Engineer: The target is the editing domain of a bacterial threonyl-tRNA synthetase, and the binder is a 67-residue minibinder.

Target: MKVLCFYTSKFSYTIGDKNHEEADEPALEGRFSSCIVAYIQAEETDETQDILSREKKLTNHLKWVARKNNTESIVLHSFAHLSASKASLSFTRELFKATKARLENGHYQTAITPFGYFLNLSMEAPGFSMARIWADL

Starting binder: SITKEELAKEMEQIIISAAPEISKEEVDEEMAELDKIMSSDLSDDEIVDKIFELMREMILKYLNKNY

In silico complex, binder last:
Amino acid sequence: MKVLCFYTSKFSYTIGDKNHEEADEPALEGRFSSCIVAYIQAEETDETQDILSREKKLTNHLKWVARKNNTESIVLHSFAHLSASKASLSFTRELFKATKARLENGHYQTAITPFGYFLNLSMEAPGFSMARIWADL
Amino acid sequence: SITKEELAKEMEQIIISAAPEISKEEVDEEMAELDKIMSSDLSDDEIVDKIFELMREMILKYLNKNY
């Protein structure tokens, strides 16, 4: 599982074209401030493992990133360009739902960007080193 | 922490994964910018920071697909 995190002062999206038959029915836009934006690609090897184990690893990493940046706000964004290997949409959706639930039990405000759309993204990120973290989980 | 060599390899993977969705000229420009960063007189920490900024810029400019 590949995870690219940015701490952002501002993050926003609007929905563009639908790109998957099983796309969500989202709100038309999202706006967030002072948050971690996690670009996440679940891989085929993640689908072969216990989903509870995979969401625990992801949750623990995201809590660490959020603490390093003095925030309790996290945005989960599925992203298809971090790896040559990609898990199914159904697995990725369930992974994100379980991760969001665990983060919220830990008192993190967690959002998931809509699945199955092109998104028009905007990010304002500060230039300090802890604002940007790569992980292979 | 990630090394500049490890992060450059991950950036190359992002560019290769994007190749079907962007022009050859855009792929070549991103690869050339990465090579320029890696060959700079900057410190390793500054090089790592520049590669992350290149990732962010490429995501915002080209890679808006959510699955």

Where do they meet?

Analyst: On target strands bearing L4, F6, F118 to M123 and R132 to W134, and the loop around H81. All structures and binding outcomes here are computed predictions, not assay measurements.

Engineer: Each variant is compared with the parent, the best design so far. Binder L63 rests on target F79 and H81, while binder Y67 contacts H20 and K86 to L89. Does L63P/Y67F improve the binder?

Analyst: It appears not; predicted binding is far worse, with no reliable pose. Neither substitution can be blamed individually.

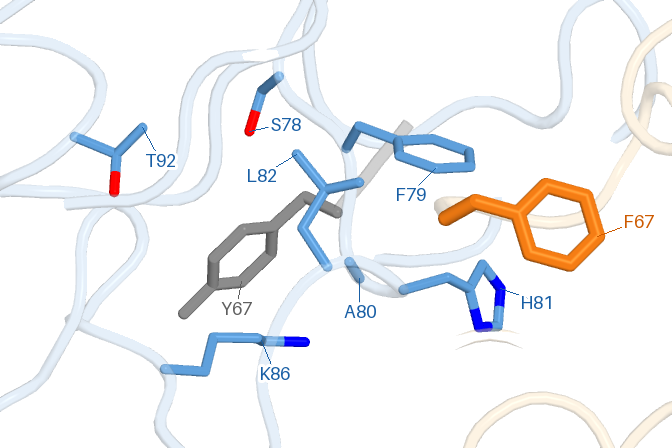
Y67F overlaid on the parent's pose near target F79, H81 and K86, with the old side chain gray, the new orange and target residues blue. Each close-up shows one of several predicted models, with close polar atoms joined by dashes; the text follows the consensus of the predictions, so the two can differ.

Engineer: Binder K65 lies against target N19 and F118. Is it true that K65→E binds more poorly?

Analyst: No, predicted binding is comparable, so the parent stays. Glutamate keeps the same neighbors, suggesting that charge matters little here.

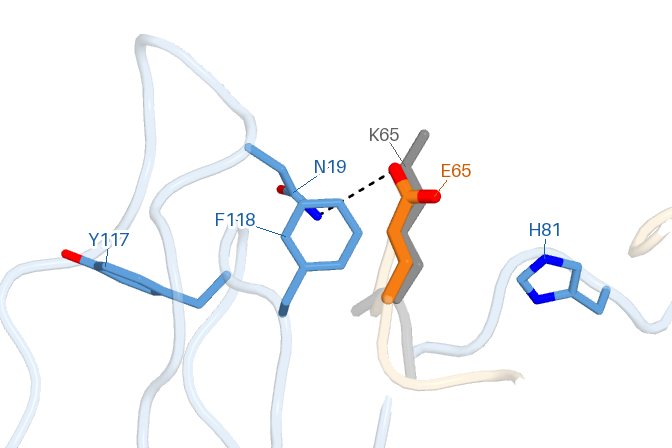
K65→E beside target N19 and F118.

Engineer: Binder N66 touches target H77 and L119 and hydrogen-bonds to the backbone of P114 and Y117. Does N66→H bind more tightly?

Analyst: No, less tightly in the prediction. Histidine finds no stable contact, and binder Y67 loses target H20. The ring probably cannot fit where the small amide does.

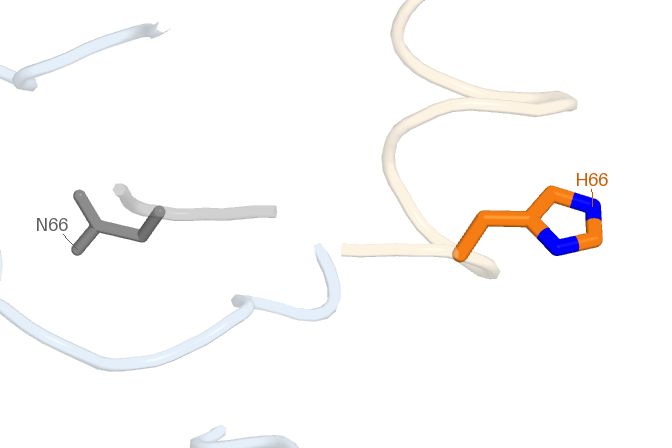
N66→H, with the parent overlaid on the variant's pose.

Engineer: Binder L60 covers target L121 to M123, K65 meets N19 and F118, and Y67 reaches H20 and K86 to L89. After L60K/K65M/Y67D, does binding go down?

Analyst: Yes, predicted binding falls sharply, and placement becomes uncertain. Charges replacing leucine and tyrosine may spoil their packing, but the effects are not separated.

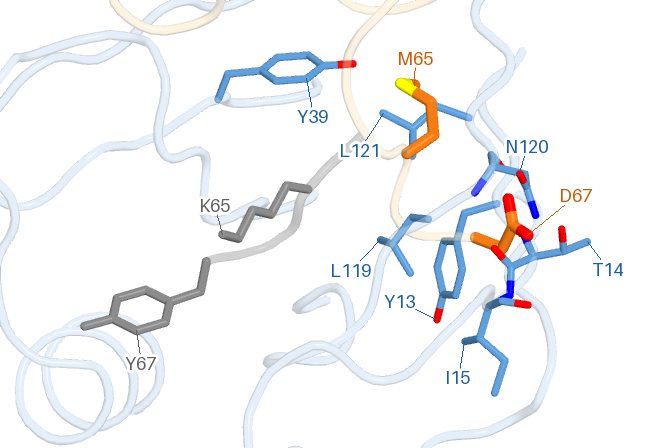
K65M/Y67D overlaid on the parent's pose near target Y39, L119 and L121.

Engineer: After K65→S, at that position beside target N19 and F118, how well does it bind?

Analyst: Probably about as well as before, and the parent stays. Serine hydrogen-bonds to N19 and still touches F118, so length seems as dispensable as charge.

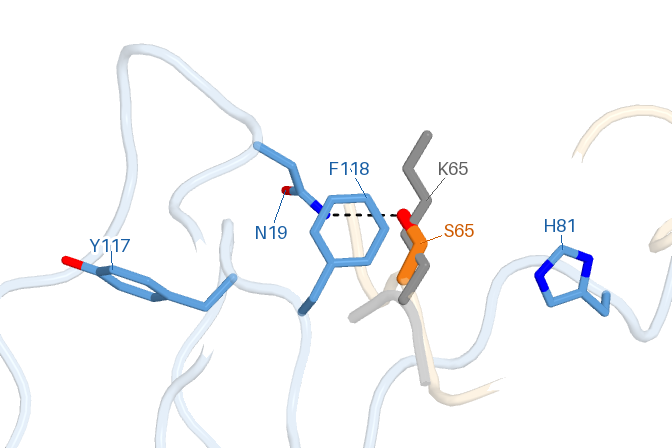
K65→S beside target N19 and F118.

Engineer: Binder I14 touches target L82, M55 touches L4 and W134, and L60 touches L121 to M123. Is I14L/M55F/L60Y better, worse or the same?

Analyst: Much worse by prediction, without a dependable pose. The added rings may crowd the target's strands, though no substitution is isolated.

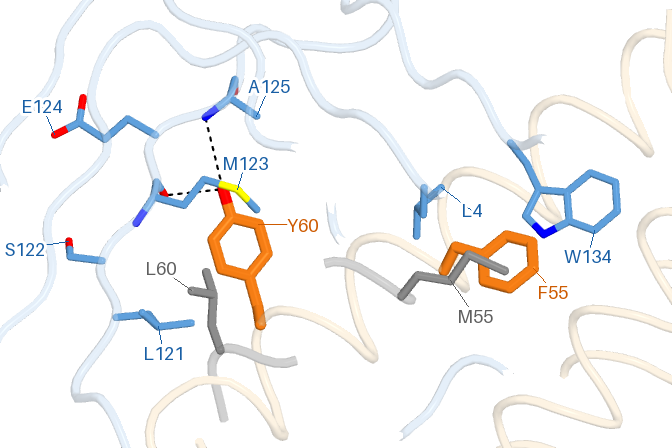
M55F/L60Y near target L4, M123 and W134.

Engineer: Is the binder improved by I14→F alone, at that contact with target L82?

Analyst: It appears not; predicted binding worsens greatly. Phenylalanine reaches F79 and H81 as well as L82, but binder M55 loses target L4. The rigid ring may gain its contacts by disturbing neighboring packing.

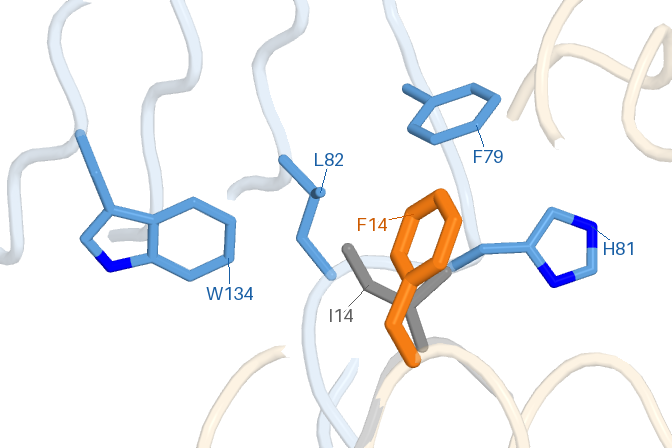
I14→F among target F79, H81 and L82.

Engineer: Binder N64 sits against target F118 and L119, hydrogen-bonding to the L119 backbone. Am I right that N64→V binds more poorly?

Analyst: Yes, far more poorly in the prediction, with no trustworthy pose. Valine has no side-chain hydrogen bond to offer, and its branching may also strain the loop.

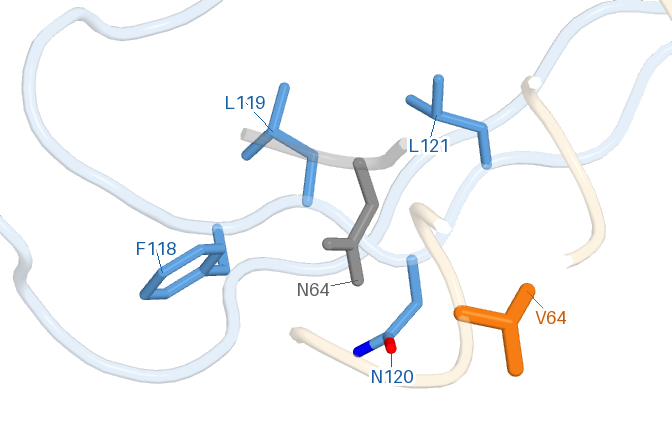
N64→V overlaid on the parent's pose near target F118 and L119.

Engineer: N64V/Y67L alters both that L119 contact and the tyrosine by target H20 and K86 to L89. Does it bind more tightly than the parent?

Analyst: No, it is predicted to bind much less tightly, again without a clear placement. N64→V does that alone, so we learn little about leucine.

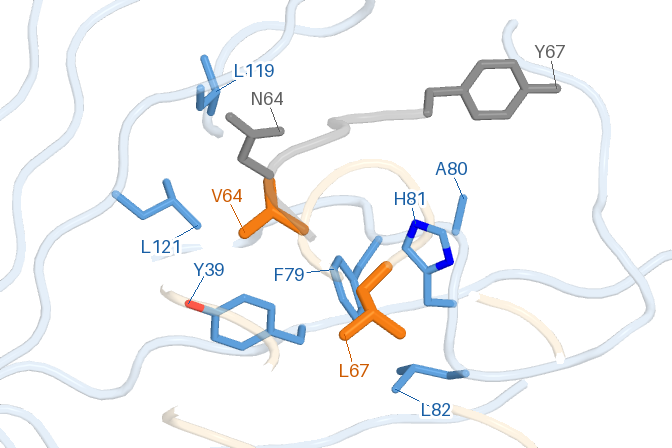
N64V/Y67L overlaid on the parent's pose near target F79, H81 and L119.

Engineer: Binder F52 lies across target L4 and R132 to W134. Does binding drop after F52→W?

Analyst: No, predicted binding stays level, and the parent is kept. Tryptophan holds those contacts and adds F6, while binder M55 loses target W134. The gains and losses may cancel.

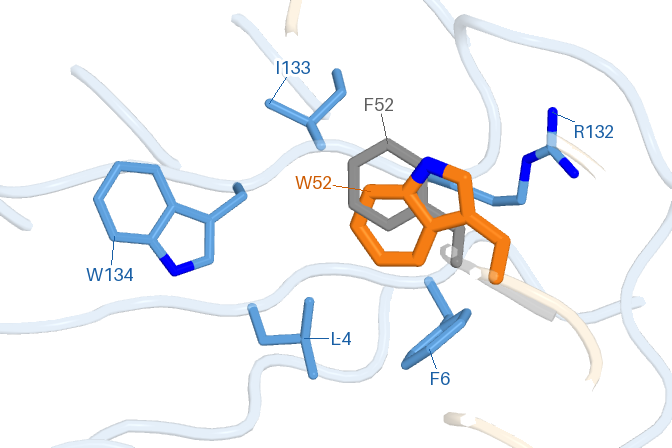
F52→W against target L4, F6 and W134.

Engineer: Binder Q13 grazes target H81 to A84, S17 touches H81, and N66 bonds to the P114 and Y117 backbone. How well does Q13E/S17W/N66R bind?

Analyst: Probably far less well, and no convincing pose emerges. Losing N66 is a plausible cause, given the histidine variant, but the other substitutions could contribute.

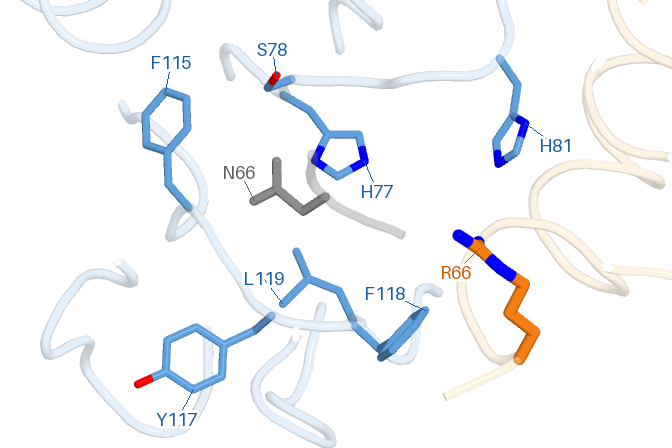
N66→R overlaid on the parent's pose near target H77, Y117 and L119.

Engineer: Binder I14 contacts target L82, and R56 contacts F6 and M123. Is I14M/R56F better, worse or the same?

Analyst: Better by prediction, so it becomes the parent. F56 keeps F6 and M123 and adds A125, while M14 only brushes L4, F79, H81 and L82. The salt bridge to target R132 passes from binder D49 to E53. An aromatic ring plausibly suits that nonpolar patch better than arginine, though the credit cannot be divided.

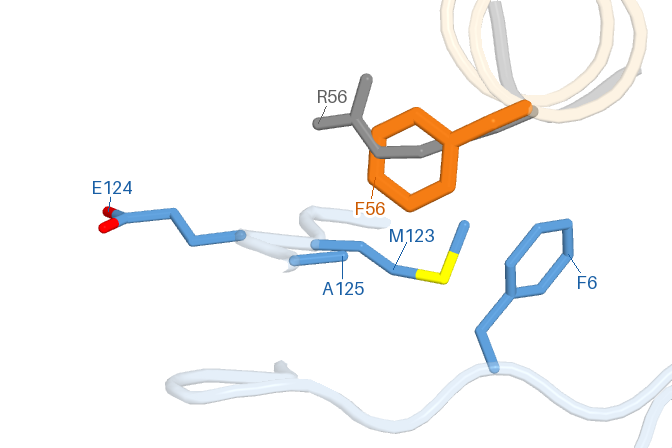
R56→F near target F6, M123 and A125.

Engineer: In this parent, binder E10 pairs with target K2 and touches W134, E53 pairs with R132, and Y67 has no lasting contact. Does E10H/E53D/Y67F improve it?

Analyst: It appears so; predicted binding strengthens, and all three substitutions carry forward. H10 gives up K2 but hydrogen-bonds to W134 and lies against it. D53 keeps the R132 salt bridge, and F67 just skims N19. The histidine contact may help, but it is not isolated.

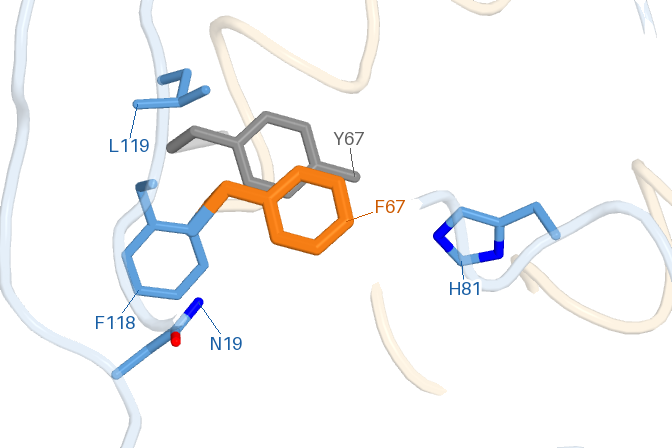
Y67→F near target N19, H81 and F118.

Engineer: Binder L63 now rests on target F79. Is it true that L63→P binds more poorly?

Analyst: No, it is predicted to bind more strongly and becomes the parent. Proline meets F118. Binder M14 settles on target F79, A18 on H81, and E21 on F118. Proline may fix a useful turn after the helix. Since L63P/Y67F fares so badly in the starting design, the benefit apparently depends on the other substitutions.

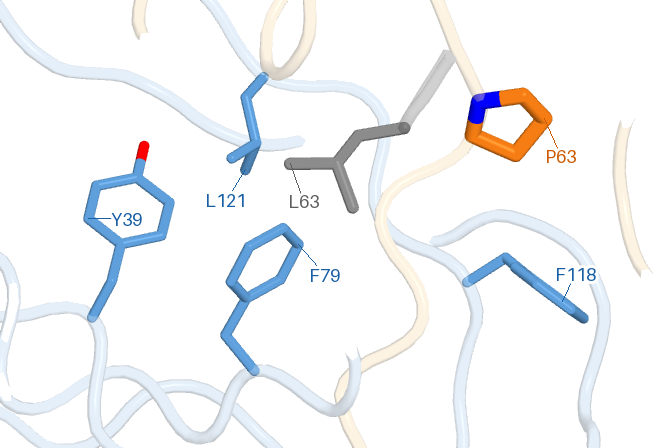
L63→P near target F79 and F118.

Engineer: Binder E21 hydrogen-bonds to target H81 and touches F118, while I59 nestles against F6, Y39 and F79. Does E21Q/I59K bind more tightly?

Analyst: No, far less tightly in the prediction, with no reliable pose. Burying lysine among those rings is the likelier cost, although the glutamine could matter too.

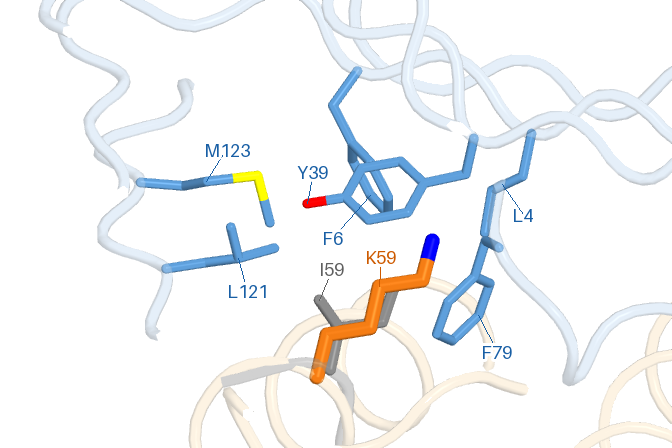
I59→K overlaid on the parent's pose near target F6, Y39 and F79.

Engineer: Binder M14 lies on target F79. After M14→N, does binding go down?

Analyst: Yes, predicted binding declines. Asparagine leaves F79 for L82 and W134, and binder S17 gains a hydrogen bond to the target's S83 backbone. Taken with the phenylalanine variant, this suggests the position prefers a nonpolar chain without a bulky ring.

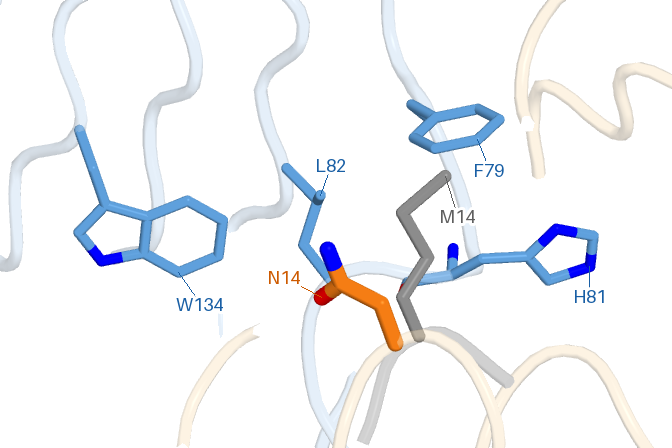
M14→N near target F79, L82 and W134.

Engineer: Which design is best overall?

Analyst: The one carrying E10H/I14M/E53D/R56F/L63P/Y67F. It is predicted to bind far better than the starting design, with a confidently modelled interface.

Final binder: SITKEELAKHMEQMIISAAPEISKEEVDEEMAELDKIMSSDLSDDEIVDKIFDLMFEMILKYPNKNF

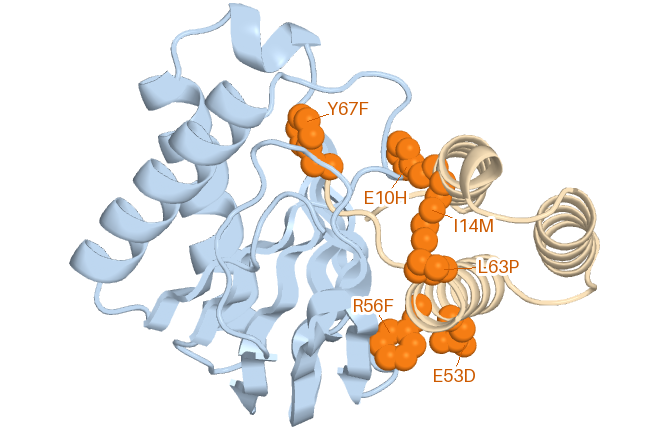
The whole final complex, with the target pale blue, the binder pale orange and side chains changed from the start as orange spheres.

Engineer: What does this target want from a binder?

Analyst: The predictions favor a nonpolar helix face, with binder F52, M55, F56, I59 and L60 covering target L4, F6, Y39, F79, M123 and W134. Around it, acidic binder residues 49 and 53 pair with target R132, H10 meets W134, E21 hydrogen-bonds to H81, and a flexible nonpolar M14 rests on F79.

In the binder's tail, they favor asparagines at 64 and 66, which hydrogen-bond to the target backbone at L119 and around P114 to Y117. Proline at 63 helps in the later background, where F67 ends up against target H20, K86, S88 and L89. Position 65 tolerates glutamate or serine, and 52 tolerates tryptophan, at least in the starting design.

The predictions argue against replacing either asparagine and against phenylalanine or asparagine at 14. Less certainly, since those substitutions come only in combinations, they disfavor lysine at 59 or 60 and aromatic rings at 55 and 60.